Scientist: A phenylalanine sits among alanines on a helix of our target, a bacterial RNA 2',3'-cyclic phosphodiesterase.

The target is: MQPKAMNLQPEKAMPRLFIALPMPEEAQVALEPLCVGLPGVHWTPVDDFHLTLRFIGEVDHATFYEIGEFLSSVVAPPFELRLAGLGVFPPRGLPHTLWAGLEEGCHQHLMALRRRIERVLREAGVPPERRNFVPHVTLGRLTSASPEPRFAAWFARRALFRSIAFPVSAFNLYSSQLRPEGALHLLEASYDFVSGVMERA

The starting nanobody, numbered sequentially, is: QLQLVESGGGLVQAGGSLRLSCTASGSTDDMGWFRQGPGKEREFVAVIYRNFGSPYYVDSVKGRFTISRDNAKNTLYLQMNSLKSEDTAVYYCAANNDGLNYFFNYWGKGTRVTVSS

The two are predicted to dock like this:
Amino acid sequence: MQPKAMNLQPEKAMPRLFIALPMPEEAQVALEPLCVGLPGVHWTPVDDFHLTLRFIGEVDHATFYEIGEFLSSVVAPPFELRLAGLGVFPPRGLPHTLWAGLEEGCHQHLMALRRRIERVLREAGVPPERRNFVPHVTLGRLTSASPEPRFAAWFARRALFRSIAFPVSAFNLYSSQLRPEGALHLLEASYDFVSGVMERA
Amino acid sequence: QLQLVESGGGLVQAGGSLRLSCTASGSTDDMGWFRQGPGKEREFVAVIYRNFGSPYYVDSVKGRFTISRDNAKNTLYLQMNSLKSEDTAVYYCAANNDGLNYFFNYWGKGTRVTVSS
Repeated sequence: MQPKAMNLQPEKAMPRLFIALPMPEEAQVALEPLCVGLPGVHWTPVDDFHLTLRFIGEVDHATFYEIGEFLSSVVAPPFELRLAGLGVFPPRGLPHTLWAGLEEGCHQHLMALRRRIERVLREAGVPPERRNFVPHVTLGRLTSASPEPRFAAWFARRALFRSIAFPVSAFNLYSSQLRPEGALHLLEASYDFVSGVMERA
Repeated sequence: QLQLVESGGGLVQAGGSLRLSCTASGSTDDMGWFRQGPGKEREFVAVIYRNFGSPYYVDSVKGRFTISRDNAKNTLYLQMNSLKSEDTAVYYCAANNDGLNYFFNYWGKGTRVTVSS
């Protein structure tokens, strides 16, 4: 018996998924002026600013489809956020990523949304996230070695960065591809929040 | 929960000196001093980032103010010399301790400095 003929399309890279809040125009206007004054940084394009809620990583296409369907069961009201402060990753050692943080004390709706998403992902067979959640918006990536003294001065002058409050009305599922010029993010699905809904555990 | 307590503020004549202290309830990574003058927004004064050895100052205080820290005592200092009336403000200590470089998520209640002419 001859084996089933050629099921041998080259296996395409499995989708590398993450869930994020896209930054609306109000946040973009606050963030874009920060993205200057440091040589050796590849700045995030203004339309790509986002707050990652969960990185999932590579999944097979069946799991990708299930995640997309399961996320439609997440129900949350619209809420507001405010960005405040600047930081880097890794948190210790040589910095690689520059980011804007989230204002202290206005995380409640964000954390509730994240808990609902984590529950739904668990039901879809996605392992729980083990790393601590640090809400942030990536501003850029450093392309070279040790930070210069100008790097520390740049942060000191911007240490009080704070946006206006801005609305968040949906979360998105993205896939990403790593490219020499940076990650390419593709919107796979968008999940609108529903006004007038009470938050549930 | 990290707590920061400032002390050392007071009334001083122009040209005088003050030394501010800030004691943290635990170990810290980055620390700094900020101030808010009457009718003004809070502004950066001086910071020490753990990853960079030299302190950074706002231009208006360079050569007059010196920031330092004593890690064994979890204490940050600001030596303020040649004080000007423009230095009148509430001075706030700020810090982080959760590995989030450059982001200050803990703040003291402040200590008032008044510089009379």

Colleague: That residue is target F155. Every structure and binding effect here is computed, with nothing measured in an assay.

Scientist: The first swap is Y56I, where the binder's tyrosine rests on target A153 and A156. Does this candidate attach better?

Colleague: Yes, it is predicted to, and it becomes the baseline. Isoleucine keeps those contacts and adds target A152, probably because a compact hydrophobic side chain fits these alanines.

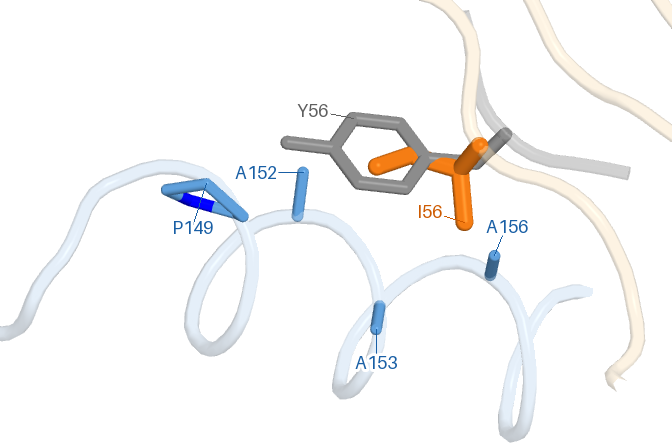
Y56I beside target P149, A152, A153 and A156, with the old side chain gray, the new orange and the target blue. Only one of the repeated predictions is pictured each time, with dashes for its possible hydrogen bonds; the description keeps to bonds found in a majority of the models.

Scientist: Binder D29 now has no steady partner, and G53's backbone hydrogen-bonds to target E148. Does D29Y with G53S leave binding unchanged?

Colleague: No, predicted binding goes up, and both swaps stay. Y29 touches and hydrogen-bonds to target R92, while S53 adds a side-chain bond to E148. Either could explain the gain.

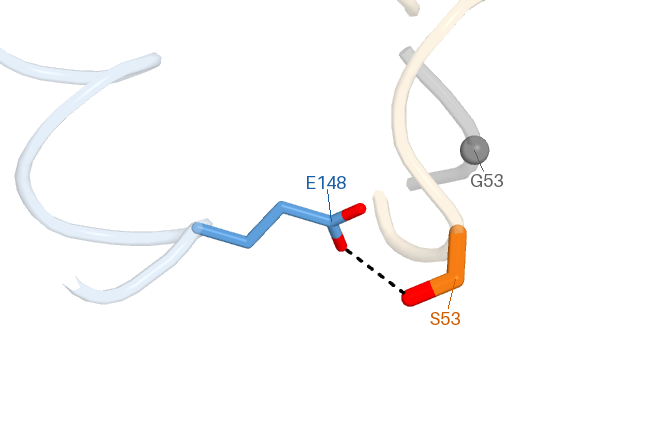
G53S beside target E148.

Scientist: Binder Y49 lies against target A152, F155 and A156, hydrogen-bonding to A156's backbone. Does Y49I undermine the baseline?

Colleague: Yes, modelled binding weakens. Isoleucine reaches only A152, so the ring's reach and the hydroxyl's bond are probably missed.

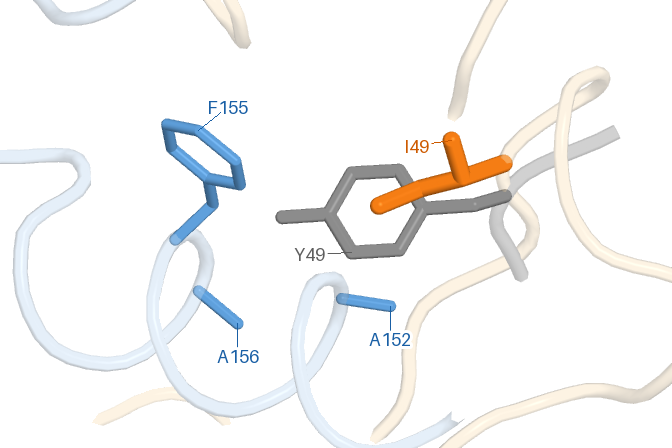
Y49I beside target A152, F155 and A156.

Scientist: Binder F52 contacts target E148, F151 and A152. What's the verdict on F52P?

Colleague: Strongly unfavorable: predicted binding is far weaker, with no reliable placement. Proline removes the aromatic surface and may also distort the loop.

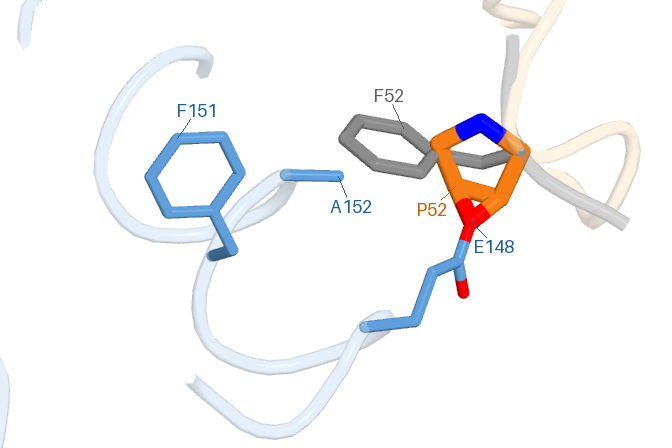
F52P beside target E148, F151 and A152.

Scientist: Binder Y49 holds the target helix, and I56 meets its A152 and A153. Does Y49N with I56H improve or spoil binding?

Colleague: It is predicted to spoil it badly, leaving the complex uncertain. Both replacements are more polar, which may suit this hydrophobic face poorly.

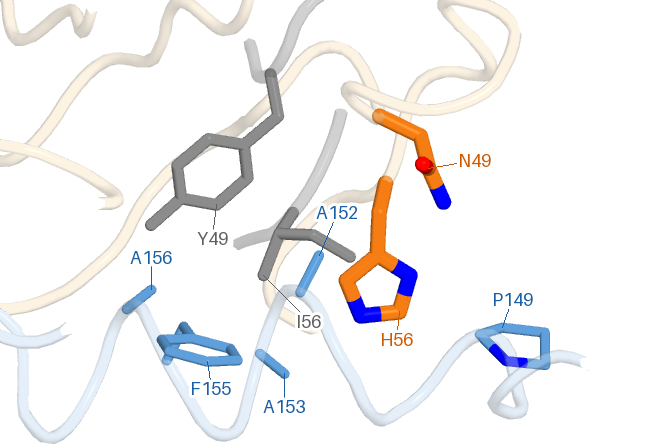
Y49N and I56H beside target A152, A153, F155 and A156.

Scientist: I56Y restores tyrosine where isoleucine touches target A152 and A153. Does the binder attach better?

Colleague: No, it is expected to attach less well. Tyrosine trades target A152 for A156 and hydrogen-bonds to target R157, which loses its salt bridge with binder D59. The new bond apparently fails to repay those losses.

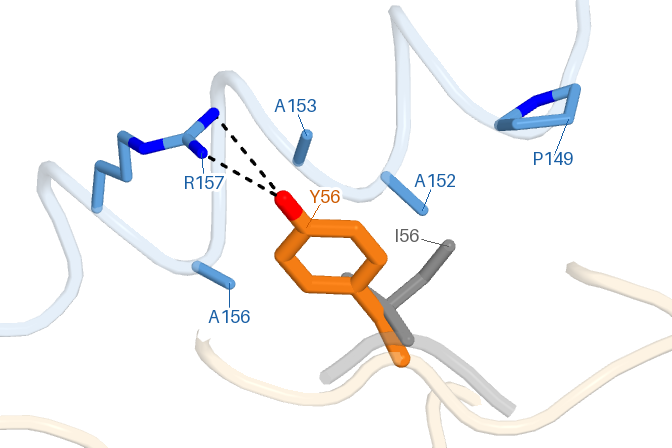
I56Y beside target A152, A153, A156 and R157.

Scientist: Binder Y49 bonds to target A156, and S53 to target E148. Does Y49N with S53R leave binding unchanged?

Colleague: No, computed binding drops sharply. Arginine might seem a natural partner for glutamate, but no dependable pose emerges to show it. Losing the tyrosine is a plausible cause, though not isolated here.

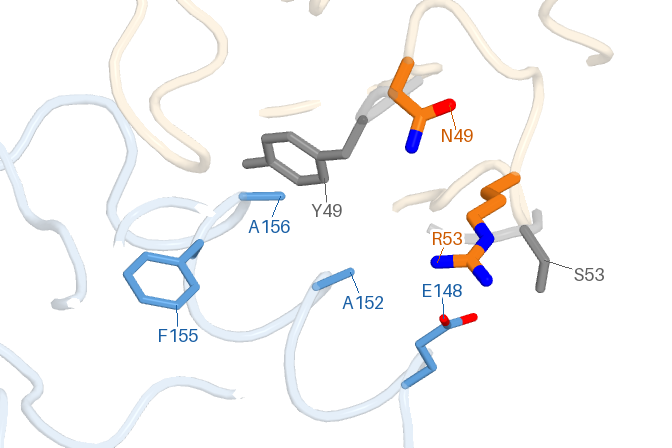
Y49N and S53R, laid onto the earlier pose, beside target E148, A152, F155 and A156.

Scientist: Binder D98 hydrogen-bonds through its backbone to target R92. Does D98R undermine the baseline?

Colleague: No, it keeps pace in the predictions, but is not adopted. Arginine finds no steady partner, and binder D59's salt bridge disappears. The contacts don't explain why this costs so little.

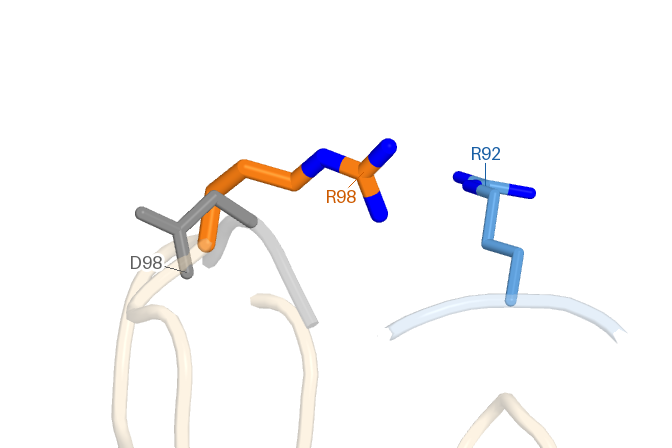
D98R beside target R92.

Scientist: Binder L100 only grazes target V88, P91 and W99, while Y49 lies along the target helix. What's the verdict on Y49H with L100I?

Colleague: Unfavorable: much weaker predicted binding, without a trustworthy pose. Histidine may be too short and polar to replace tyrosine, although L100I could contribute.

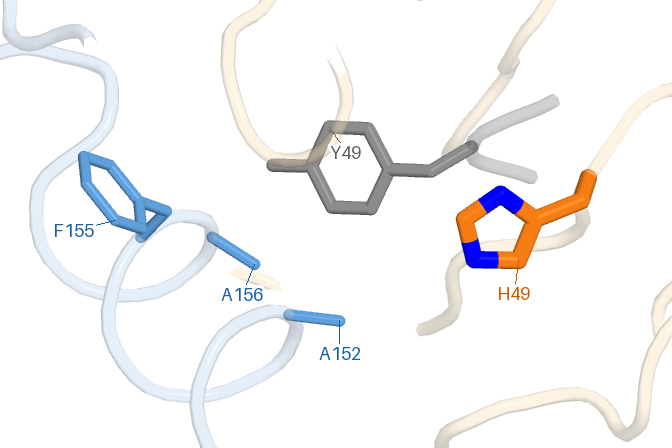
Y49H beside target A152, F155 and A156.

Scientist: Binder R50 has no stable contact, and F103 touches target G85. Does R50W with F103L improve or spoil binding?

Colleague: It improves predicted binding, and both join the baseline. W50 lies against target P91 and R92, and L103 against target A84 and G85. Binder F52 gains target F155, and binder L100 gains target W99 and V134, though Y29 lets go of R92. Replacing a positive charge near R92 with a broad ring plausibly helps, but the swaps' shares are unknown.

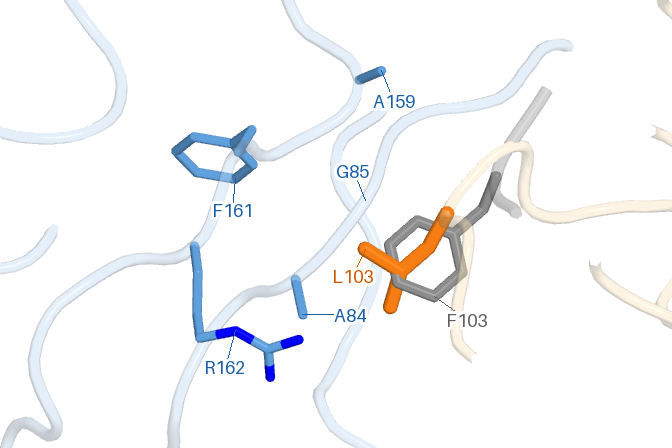
F103L beside target A84, G85, A159, F161 and R162.

Scientist: Binder G99 brushes target P91, and F104 rests on target A159. After G99Y with F104L, does the binder attach better?

Colleague: No, less well, as modelled. Y99 settles against P91 and L104 still reaches A159, but binder D59 loses its salt bridge and binder Y102 loses target G87. The interface may shift to accommodate the pair.

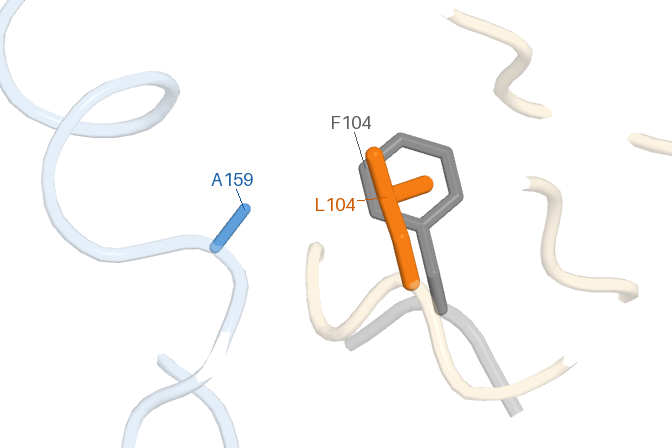
F104L beside target A159.

Scientist: Does F104L alone, removing that ring from target A159, leave binding unchanged?

Colleague: No, predicted binding goes down. Leucine makes no steady contact here, and binder D59's bridge is lost again. Both candidates suggest that the larger ring seats this edge better.

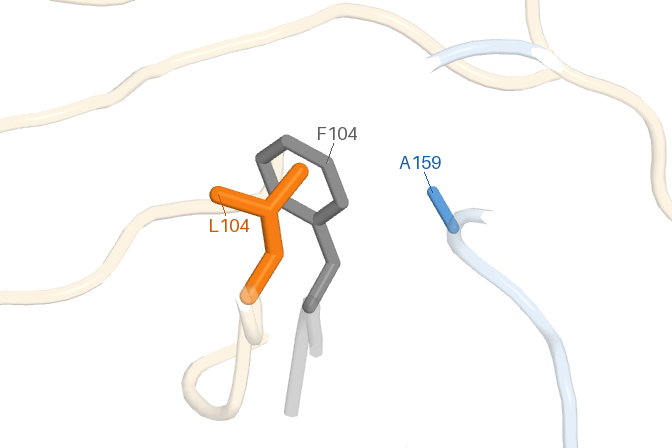
F104L alone beside target A159.

Scientist: Binder F52 touches target E148, F151, A152 and F155. Binder Y102 touches target L86, G87 and F155, and pairs backbones with L86. Does F52R with Y102F undermine that?

Colleague: Yes, severely, by prediction. R52 keeps only E148, while F102 loses the backbone bond and sits against target V88, F151 and F155. Lost hydrophobic cover and lost backbone pairing could both matter.

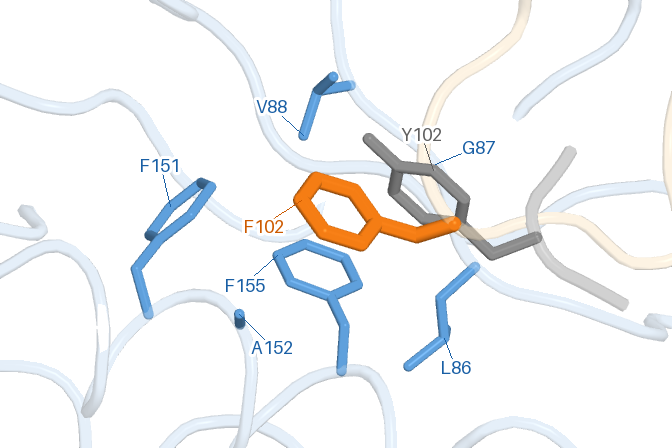
Y102F beside target L86, G87, V88, F151 and F155.

Scientist: What's the verdict on Y49W with S53T, conservative swaps at the residues bonding to target A156 and E148?

Colleague: Unfavorable: weaker computed binding. Tryptophan covers the same residues but bonds to target A152's backbone instead, and threonine keeps the E148 bonds. Binder N51 loses its bond to target P91, and binder F52 loses target F155, so added bulk may displace neighbors.

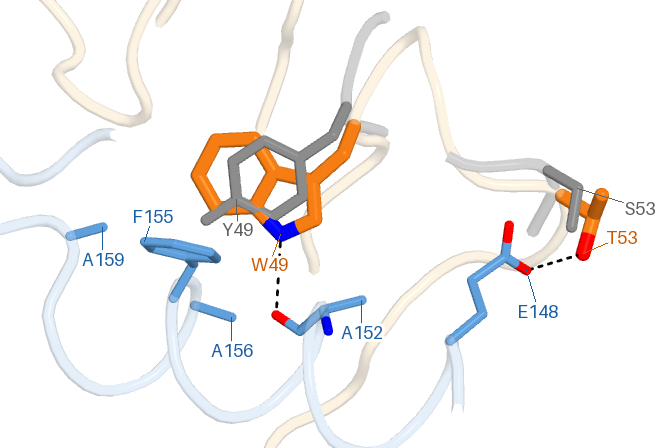
Y49W and S53T beside target E148, A152, F155 and A156.

Scientist: Y49V with L103V shortens the side chains on the target helix and on target A84 and G85. Does that improve or spoil binding?

Colleague: It is expected to spoil it greatly, and the binder has no convincing placement. Valine may be too short at either position.

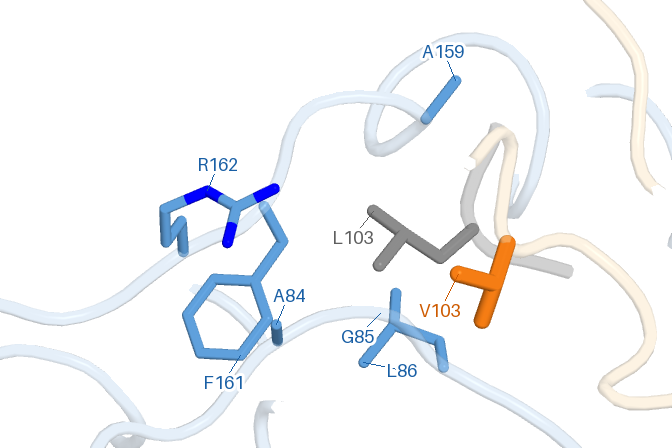
L103V, laid onto the earlier pose, beside target A84, G85 and L86.

Scientist: Binder F52 lies against target F151, F155 and their neighbors, and I56 against target P149, A152 and A153. After F52R with I56Y, is attachment better?

Colleague: No, it is predicted to be far poorer, with no settled pose. I56Y alone costs less on an earlier baseline, which suggests that losing F52 adds to the damage.

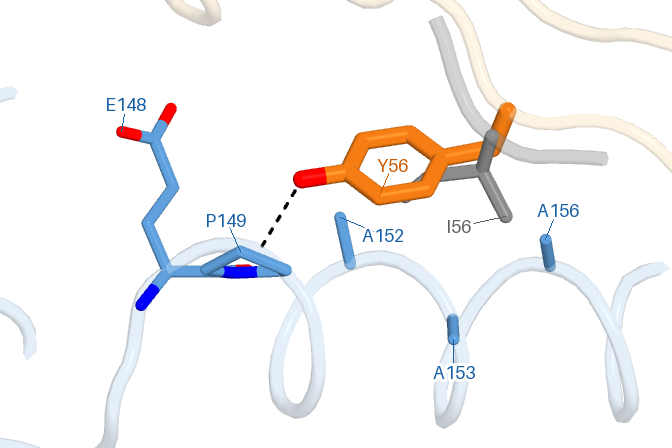
I56Y beside target P149, A152, A153 and A156.

Scientist: Does S53R with I56Y, replacing the serine bonded to target E148 and that same isoleucine, leave binding unchanged?

Colleague: No, modelled binding falls. R53 keeps only the backbone bond to E148, and Y56 again bonds to target R157 as binder D59's bridge vanishes. I56Y could account for the decline, so arginine's share is unclear.

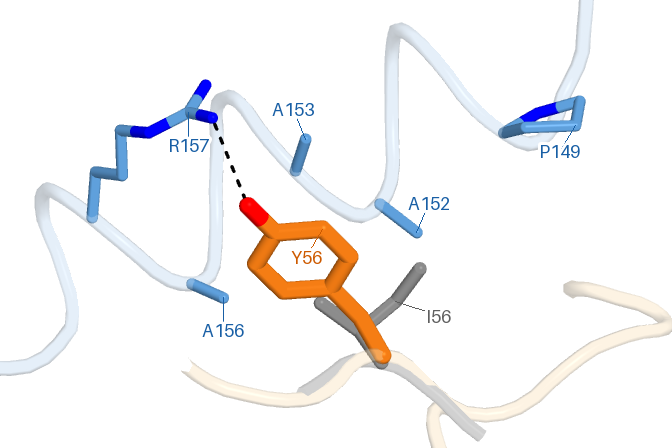
I56Y beside target A152, A153, A156 and R157.

Scientist: Which candidate is best overall?

Colleague: The one carrying D29Y, R50W, G53S, Y56I and F103L. It is predicted to bind far better than the start, with a confidently modelled interface.

Its sequence is: QLQLVESGGGLVQAGGSLRLSCTASGSTYDMGWFRQGPGKEREFVAVIYWNFSSPIYVDSVKGRFTISRDNAKNTLYLQMNSLKSEDTAVYYCAANNDGLNYLFNYWGKGTRVTVSS

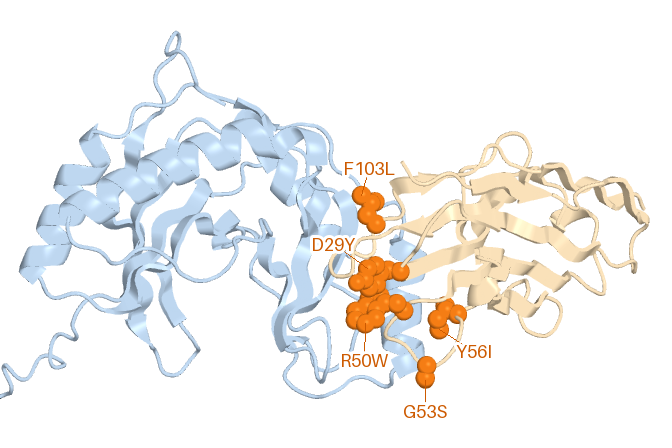
The final complex, with the target pale blue, the binder pale orange and side chains changed from the start as orange spheres.

Scientist: What does this target want from a binder?

Colleague: The predictions favor hydrophobic cover along the target helix around F155. The binder supplies tyrosine at 49, bonded to target A156's backbone, phenylalanine at 52 and compact isoleucine at 56. Polar contacts flank these, from binder S53 to target E148 and from binder D59 to target R157.

Beyond the helix, they favor binder F104 on target A159, and the best candidate has binder N101 and Y102 bonded to the backbone of the target strand around L86. Binder W50 over target P91 and R92 and binder L103 over target A84 and G85 are supported only as a pair, as are binder Y29 and S53.

They argue against replacing binder Y49, putting proline or arginine at 52, restoring tyrosine at 56, or trimming F104 to leucine.